# Designing a nanobody against a DUF3717 protein

The target is a DUF3717 domain-containing protein from Burkholderiaceae.

Target sequence: MPSDTYSISELEIAINYWRERFPSRGDELALCPEASALATLYASMIVHAQQTFSFQEQNGRVRAALDAAYEVLQR

Starting nanobody, numbered sequentially along the chain: QVQLVESGGGLVQPGRSLRLSCAASGYTLSGGFIAWYRQAPGKQRELVASISPDGDTAYADSVKGRFTISRDNGKNTVYLQMNSLKPEDTAVYYCNVFLRDYWGQGTQVTVSS

In silico complex, binder last:
């Protein structure tokens, strides 16, 4: 069973997975919904110097985005 | 590539306020995840404040309660209101799309008596 605890590095990897899968095109300022949800968590972690987070404590959008990324990347 | 242009920096005395502006021409900021960063001489660039497309904000502890990030979609501009400025806030300030890895010139803020 994968750990419930994710590192900030694992979050960065998942964000980059979504950014690479759905890169910005004519609107370079937009992130896809999955990358945006993960980036919101990431910004909070950075400003609070958090190194880890609990998967089960996150909302469904974050959990789905992590699961889909790591299904491909194999955590 | 979209260029975001920072403005509003300057030399001010401690305790005063400045408002920084972040604008893009030809592109809409309303859907953007925008952040302000700063870099003091000899230090790494640090995240100061961010605003998500949905309006969620985050602030570094060192500026929380003093700085406010906001978005005015009518003016296609993101602001950083900086109140109660301290010498430690002296830095070049950059706005950027969050997680984007290229940078403009920034705007210098110097807080000194």
């Amino acid at each position: 069973m994968p750990s419930d605890t994710y590192s900030i590095s694992e979050l960065e990897i998942a964000i980059n997975y979504w950014r690479e899968r759905f890169p910005s095109r004519g609107d370079e300022l937009a992130l896809c919904p999955e990358a945006s949800a993960l980036a919101t968590l990431y910004a909070s972690m950075i400003v609070h110097a958090q190194q880890t987070f609990s998967f089960q404590e996150q909302n469904g959008r974050v959990r789905a985005a992590l699961d889909a990324a790591y299904e491909v990347l194999q955590r | 590539q979209v260029q975001l242009v920072e403005s509003g920096g300057g030399l001010v005395q401690p305790g005063r306020s400045l408002r920084l502006s972040c604008a893009a021409s030809g592109y809409t900021l309303s859907g953007g995840f925008i952040a302000w960063y700063r870099q003091a001489p000899g230090k790494q660039r640090e995240l100061v404040a961010s605003i998500s497309p949905d309006g969620d904000t985050a602030y570094a502890d060192s500026v929380k309660g003093r700085f406010t990030i906001s978005r005015d979609n009518g003016k296609n501009t993101v602001y950083l209101q900086m109140n109660s400025l301290k010498p430690e806030d002296t830095a070049v300030y950059y706005c950027n799309v969050f997680l984007r890895d290229y940078w403009g010139q920034g705007t210098q803020v110097t807080v000194s008596s």

All structures and binding outcomes here are a model's predictions, and none is a laboratory measurement.

## Round 1: Phe33Leu

The binder's Phe33, in CDR1, rests against the target's loop residue Leu31 and helical residues Ala39, Thr40 and Ala43. Replacing it with leucine makes predicted affinity fall, and no reliable binding pose emerges. A shorter, branched side chain probably fits this patch less well than the flat ring. The starting design remains the running best.

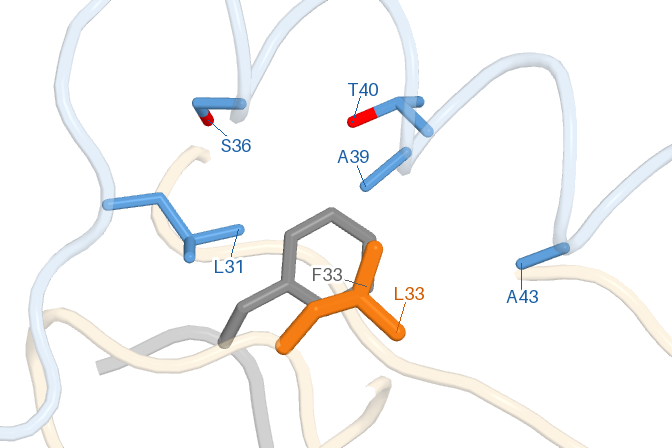
Phe33Leu near target Leu31, Ala39, Thr40 and Ala43, with the old side chain gray, the new one orange and target residues blue. Dashes in these pictures mark polar contacts in a single prediction; a bond that most other predictions lack is treated as absent in the text.

## Round 2: Phe98Ile

In CDR3, Phe98 lies on the target's Ala39, Tyr42 and Ala43. Predicted affinity falls with isoleucine here, and the replacement is dropped. Ile98 keeps only Tyr42, although the binder's Leu99 picks up target Glu12. Alanines leave room on a helix surface, which the broad ring seems better able to fill.

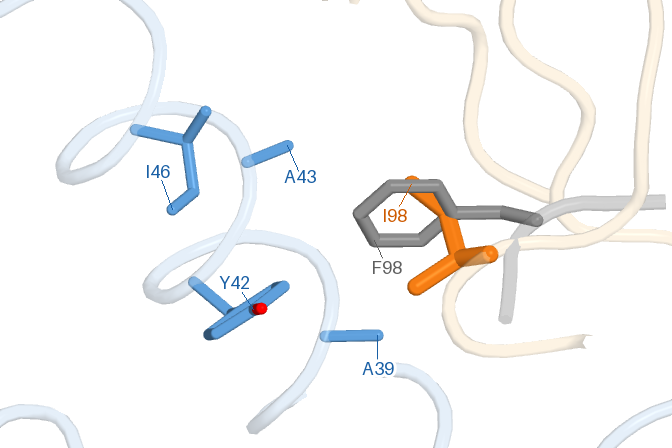
Phe98Ile beside target Ala39, Tyr42, Ala43 and Ile46.

## Round 3: Pro53Val

Pro53, in CDR2, just grazes the target's Ser36. With valine in its place, predicted affinity falls sharply, so proline stays. The model cannot place this variant with confidence. So light a contact explains little, but a branched side chain may crowd the helix or reshape the loop.

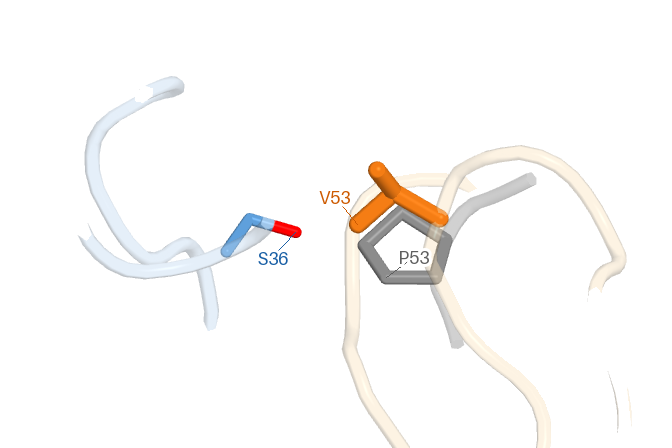
Pro53Val next to target Ser36.

## Round 4: Ser52Leu

This replacement puts leucine at CDR2's Ser52, which lightly touches target Thr40. The result is a large fall in predicted affinity, with no dependable pose, and the running best is unchanged. Leucine may be too bulky, or the serine hydroxyl may help hold the loop's shape.

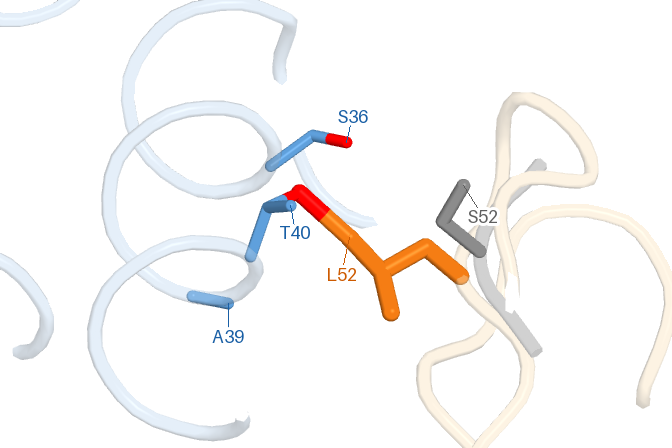
Ser52Leu facing target Ser36, Ala39 and Thr40.

## Round 5: Val97Asn

Val97 of CDR3 sits against the target's loop residue Leu29. Asparagine sends predicted affinity far down and is discarded. The pose becomes uncertain, perhaps because a polar amide is poorly suited to a hydrophobic site that supports CDR3.

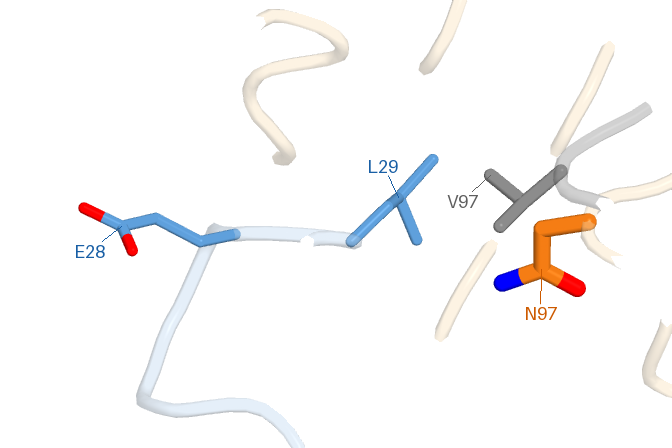
Val97Asn near target Glu28 and Leu29.

## Round 6: Thr28Ser and Phe33Met

Both replacements are in CDR1, where Thr28 brushes target Asp27 and Leu29, and Phe33 covers target Leu31, Ala39, Thr40 and Ala43. Predicted affinity falls, and neither is kept.

Ser28 makes the same faint contacts, while Met33 holds only Ala39 and Thr40. The binder's Leu29 also leaves the target's Leu29. New hydrogen bonds join the backbones of binder Gly31 and target Leu31, and link binder Arg100 to target Ser24. They may not repay the lost packing, but this round cannot assign the fall to either replacement.

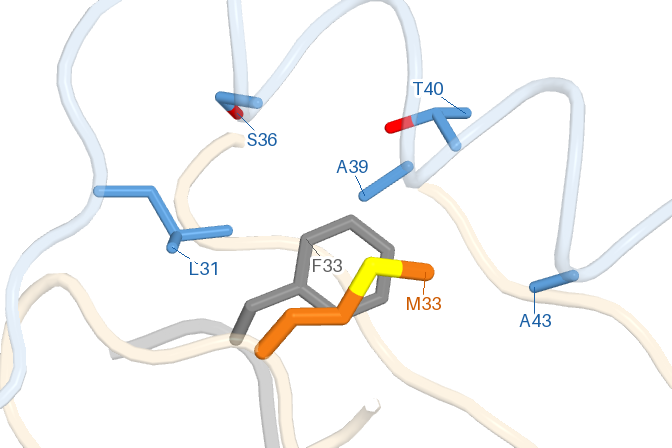
Phe33Met with target Leu31, Ala39, Thr40 and Ala43.

## Round 7: Asp56Gly

Asp56, in CDR2, makes only glancing contact with target Thr40. Changing it to glycine brings a steep fall in predicted affinity and leaves no trustworthy pose, so aspartate stays. The contact does not account for this; the side chain may help organize the CDR2 turn.

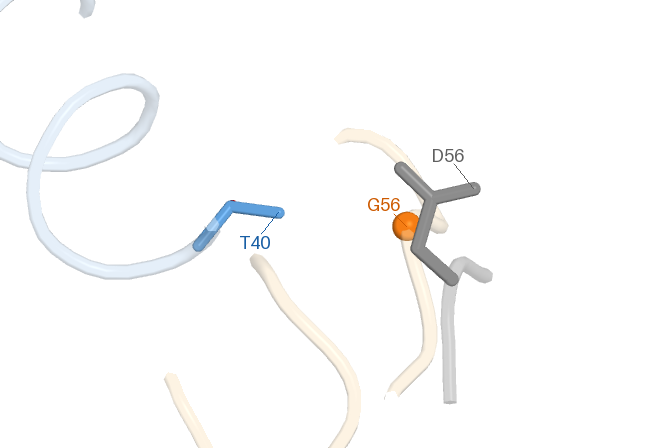
Asp56Gly beside target Thr40.

## Round 8: Leu29His and Phe98Gly

The binder's Leu29, in CDR1, meets the target's Leu29, and its Phe98 covers target Ala39, Tyr42 and Ala43. With histidine and glycine in their respective places, predicted affinity falls a long way, and the pair is rejected. No convincing pose is found. Losing the ring and making a hydrophobic contact more polar could each be costly.

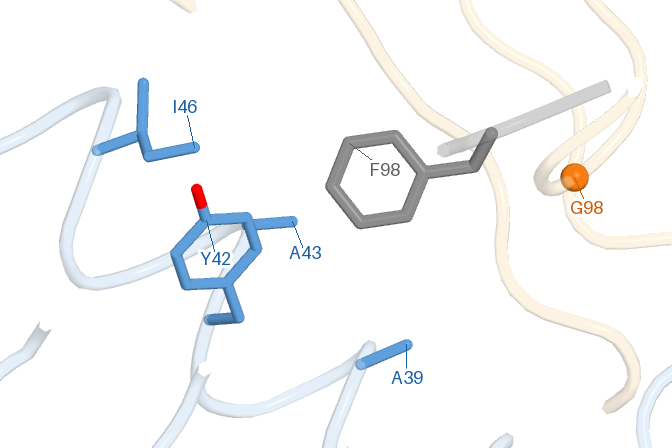
Phe98Gly, laid onto the earlier design's pose, with target Ala39, Tyr42, Ala43 and Ile46.

## Round 9: Gly32Ala

Gly32, in CDR1, scarcely reaches the target's Leu29. Predicted affinity rises with alanine, making this variant the running best.

The added methyl group packs against target Leu29, while the binder's own Leu29 loses that contact. Binder Asp56 also settles against target Thr40, and Phe98 reaches target Ile46. Alanine plausibly fills a small hydrophobic gap and steadies the loop.

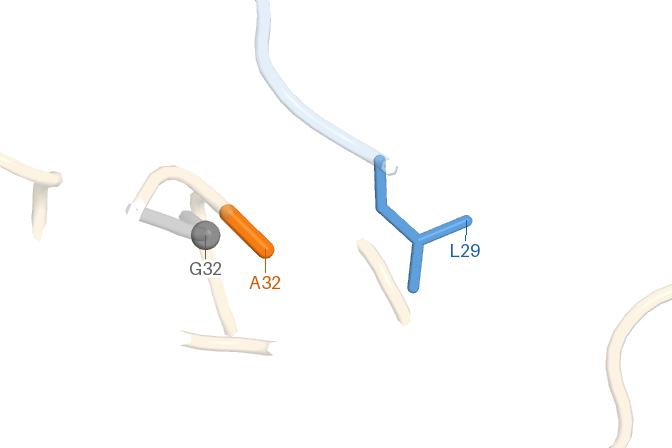
Gly32Ala next to target Leu29.

## Round 10: Thr28Lys and Pro53Gly

In the running best, CDR1's Thr28 skims target Asp27 and Leu29, and CDR2's Pro53 now presses on target Ser36. Lysine at 28 and glycine at 53 together make predicted affinity rise, and both are carried forward with Ala32.

Lys28 lies against target Asp27, and their backbones form a hydrogen bond. Gly53 only grazes Ser36. Binder Val97 loosens from target Leu29, and Phe98 from Ile46. A positive side chain may suit this acidic loop, and glycine may give CDR2 room, but neither replacement is tested alone.

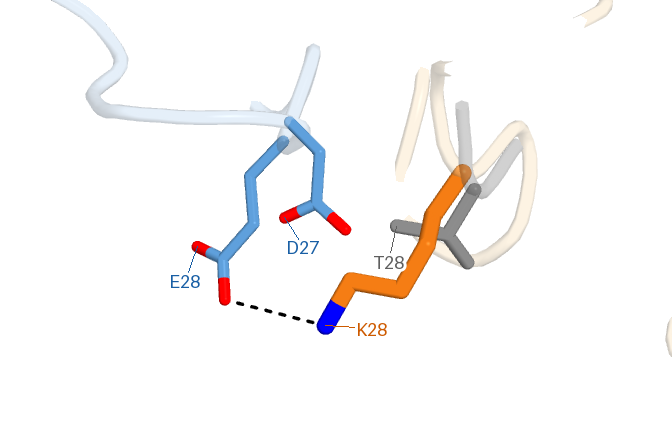
Thr28Lys beside target Asp27 and Glu28.

## Round 11: Val97Asn

Asparagine is tried again at CDR3's Val97, which now has only a faint contact with target Leu29. Predicted affinity falls heavily, the pose is again unreliable, and valine stays. With so little direct contact to lose, the result suggests that valine matters for the binder's own structure.

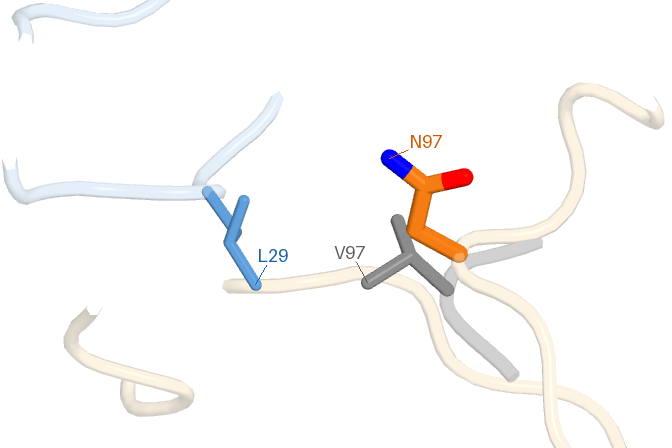
Val97Asn near target Leu29.

## Round 12: Phe98Tyr and Leu99Ser

In CDR3, Phe98 contacts target Ala39, Tyr42 and Ala43, while Leu99 rests on target Ile15 and Tyr42. Tyrosine and serine, respectively, produce a large fall in predicted affinity and are set aside. The model finds no firm pose. Both add hydroxyls to a hydrophobic contact, and serine also removes bulk, so either could be responsible.

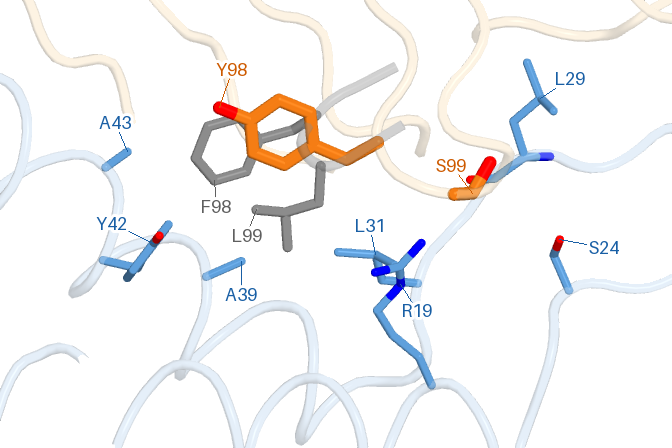
Leu99Ser and Phe98Tyr, laid onto the earlier design's pose, near target Arg19, Ala39, Tyr42 and Ala43.

## Round 13: Gly26Asp and Leu99Arg

Gly26, in CDR1, brushes target Asp27, and CDR3's Leu99 sits on target Ile15 and Tyr42. With aspartate at 26 and arginine at 99, predicted affinity falls steeply, leaving the running best in place.

Asp26 still only brushes Asp27. Arg99 trades the hydrophobic contacts for a hydrogen bond to target Asn16 and comes close to the positive Arg19. Binder Phe98 also loses target Ala43. Lost packing and charge repulsion are likely causes, though Asp26 beside an acidic loop may contribute too.

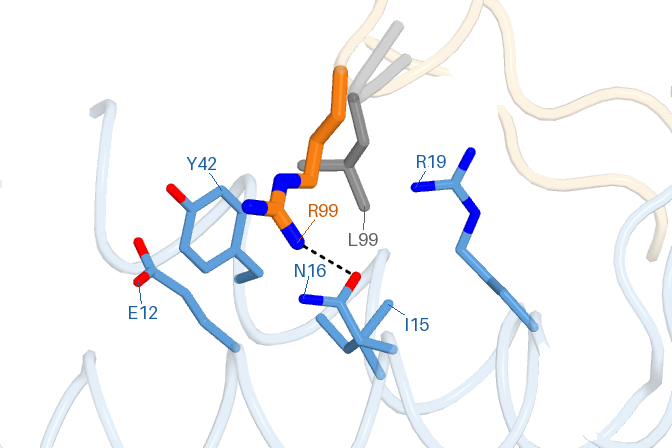
Leu99Arg among target Ile15, Asn16, Arg19 and Tyr42.

## Round 14: Phe33Met

Methionine alone now replaces CDR1's Phe33, which touches target Leu31, Ala39, Thr40 and Ala43. Predicted affinity holds about level, and the running best keeps phenylalanine.

Met33 packs only on Ala39 and Thr40, but backbone hydrogen bonds appear from binder Lys28 to target Leu29 and from binder Gly31 to target Leu31. These may offset the lost packing. A ring therefore seems dispensable in this background, which differs from that of round 6.

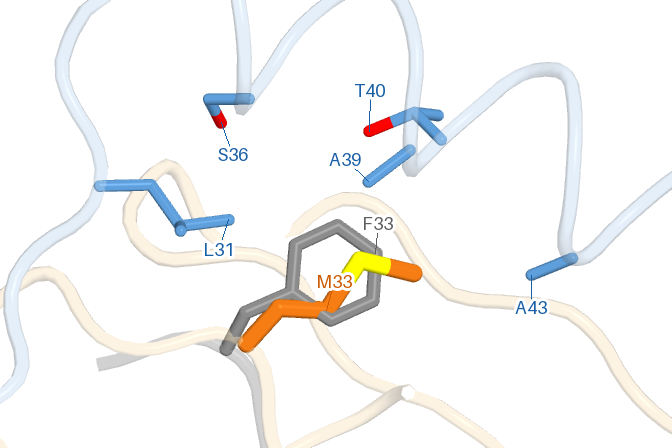
Phe33Met facing target Leu31, Ser36, Ala39, Thr40 and Ala43.

## Round 15: Ser50Asp

Ser50, in CDR2, lightly touches target Ala43. Predicted affinity falls markedly with aspartate, which is not kept. No credible pose results, possibly because a charge would be buried against a nonpolar stretch of helix without a partner.

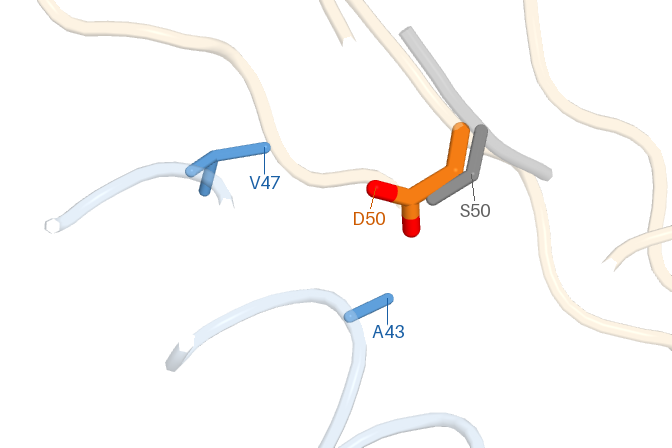
Ser50Asp near target Ala43 and Val47.

## Round 16: Gly53Phe

Phenylalanine replaces CDR2's Gly53, which just reaches target Ser36. A severe fall in predicted affinity follows, along with an uncertain pose, so glycine stays. Together with the valine result, this suggests little room for a projecting side chain, or a turn that favors proline or glycine.

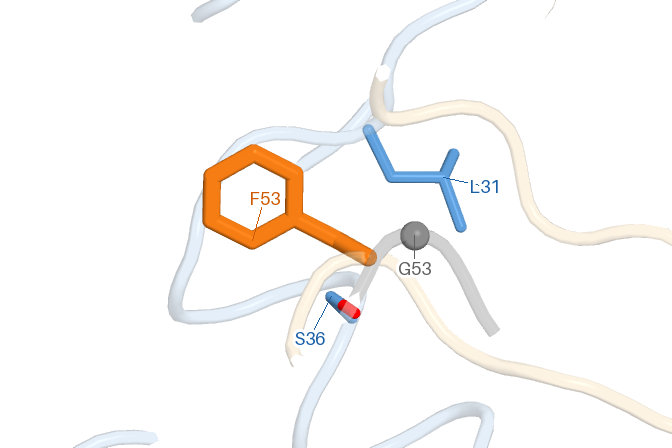
Gly53Phe beside target Leu31 and Ser36.

## Round 17: Ala58Val

Ala58, in CDR2, rests on target Ala43. Valine makes predicted affinity rise and joins the running best.

Val58 keeps Ala43 and extends to Ser44 and Val47. Binder Phe98 regains target Ile46, while Phe33 gives up Ala43. The modestly larger hydrophobic side chain probably fills spare space along the helix.

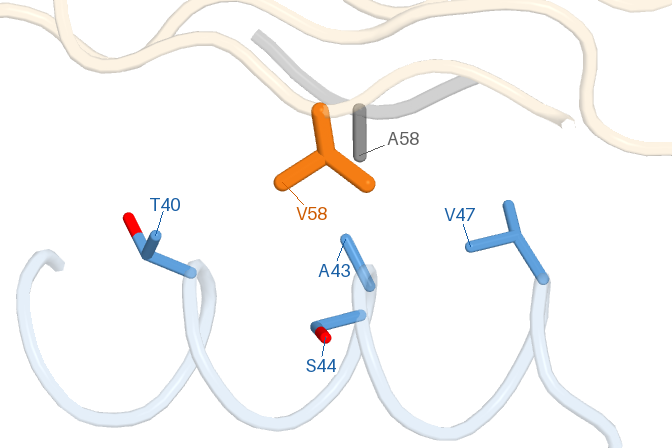
Ala58Val against target Thr40, Ala43, Ser44 and Val47.

## What this target wants

The best design overall carries Thr28Lys, Gly32Ala, Pro53Gly and Ala58Val. Its predicted affinity is far above that of the start, and its interface is modelled with confidence.

Final sequence: QVQLVESGGGLVQPGRSLRLSCAASGYKLSGAFIAWYRQAPGKQRELVASISGDGDTVYADSVKGRFTISRDNGKNTVYLQMNSLKPEDTAVYYCNVFLRDYWGQGTQVTVSS

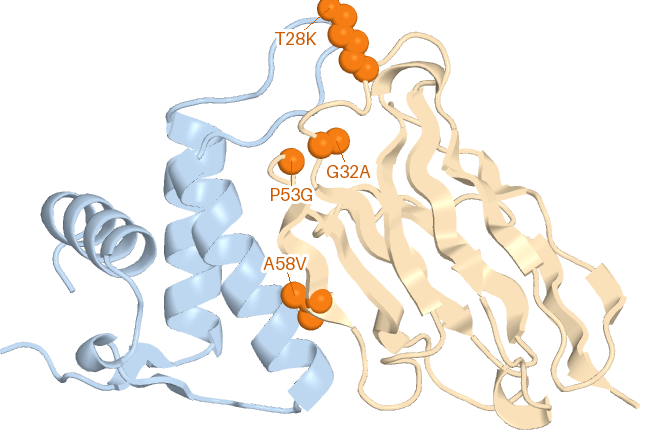
The final complex, with the target pale blue, the binder pale orange and the side chains that differ from the start shown as orange spheres.

The predictions favor hydrophobic cover along the target helix from Ser36 to Val47. The binder supplies it with Phe33, Val58, Phe98 and framework Leu47, while Leu99 covers target Ile15 and Tyr42. Phenylalanine is preferred at 98 among the residues tried. Position 33 can accept methionine in the improved background, whereas leucine fares poorly in the starting one.

At the target's loop, the predictions favor a small hydrophobic side chain at binder position 32, meeting target Leu29 alongside Val2 and Tyr27. Lys28 against target Asp27 is favored as part of a pair with Gly53. Binder Asp54 also forms a modelled salt bridge with target Arg61, though no replacement tests its value.

The predictions argue against bulk at binder positions 52 and 53, negative charge at 50, a polar amide at 97 and removal of the Asp56 side chain. Less certainly, since those replacements come in pairs, they discourage polar or positive residues at 99, near target Arg19. They favor modest additions beside hydrophobic target residues, with caution even at positions that make little direct contact.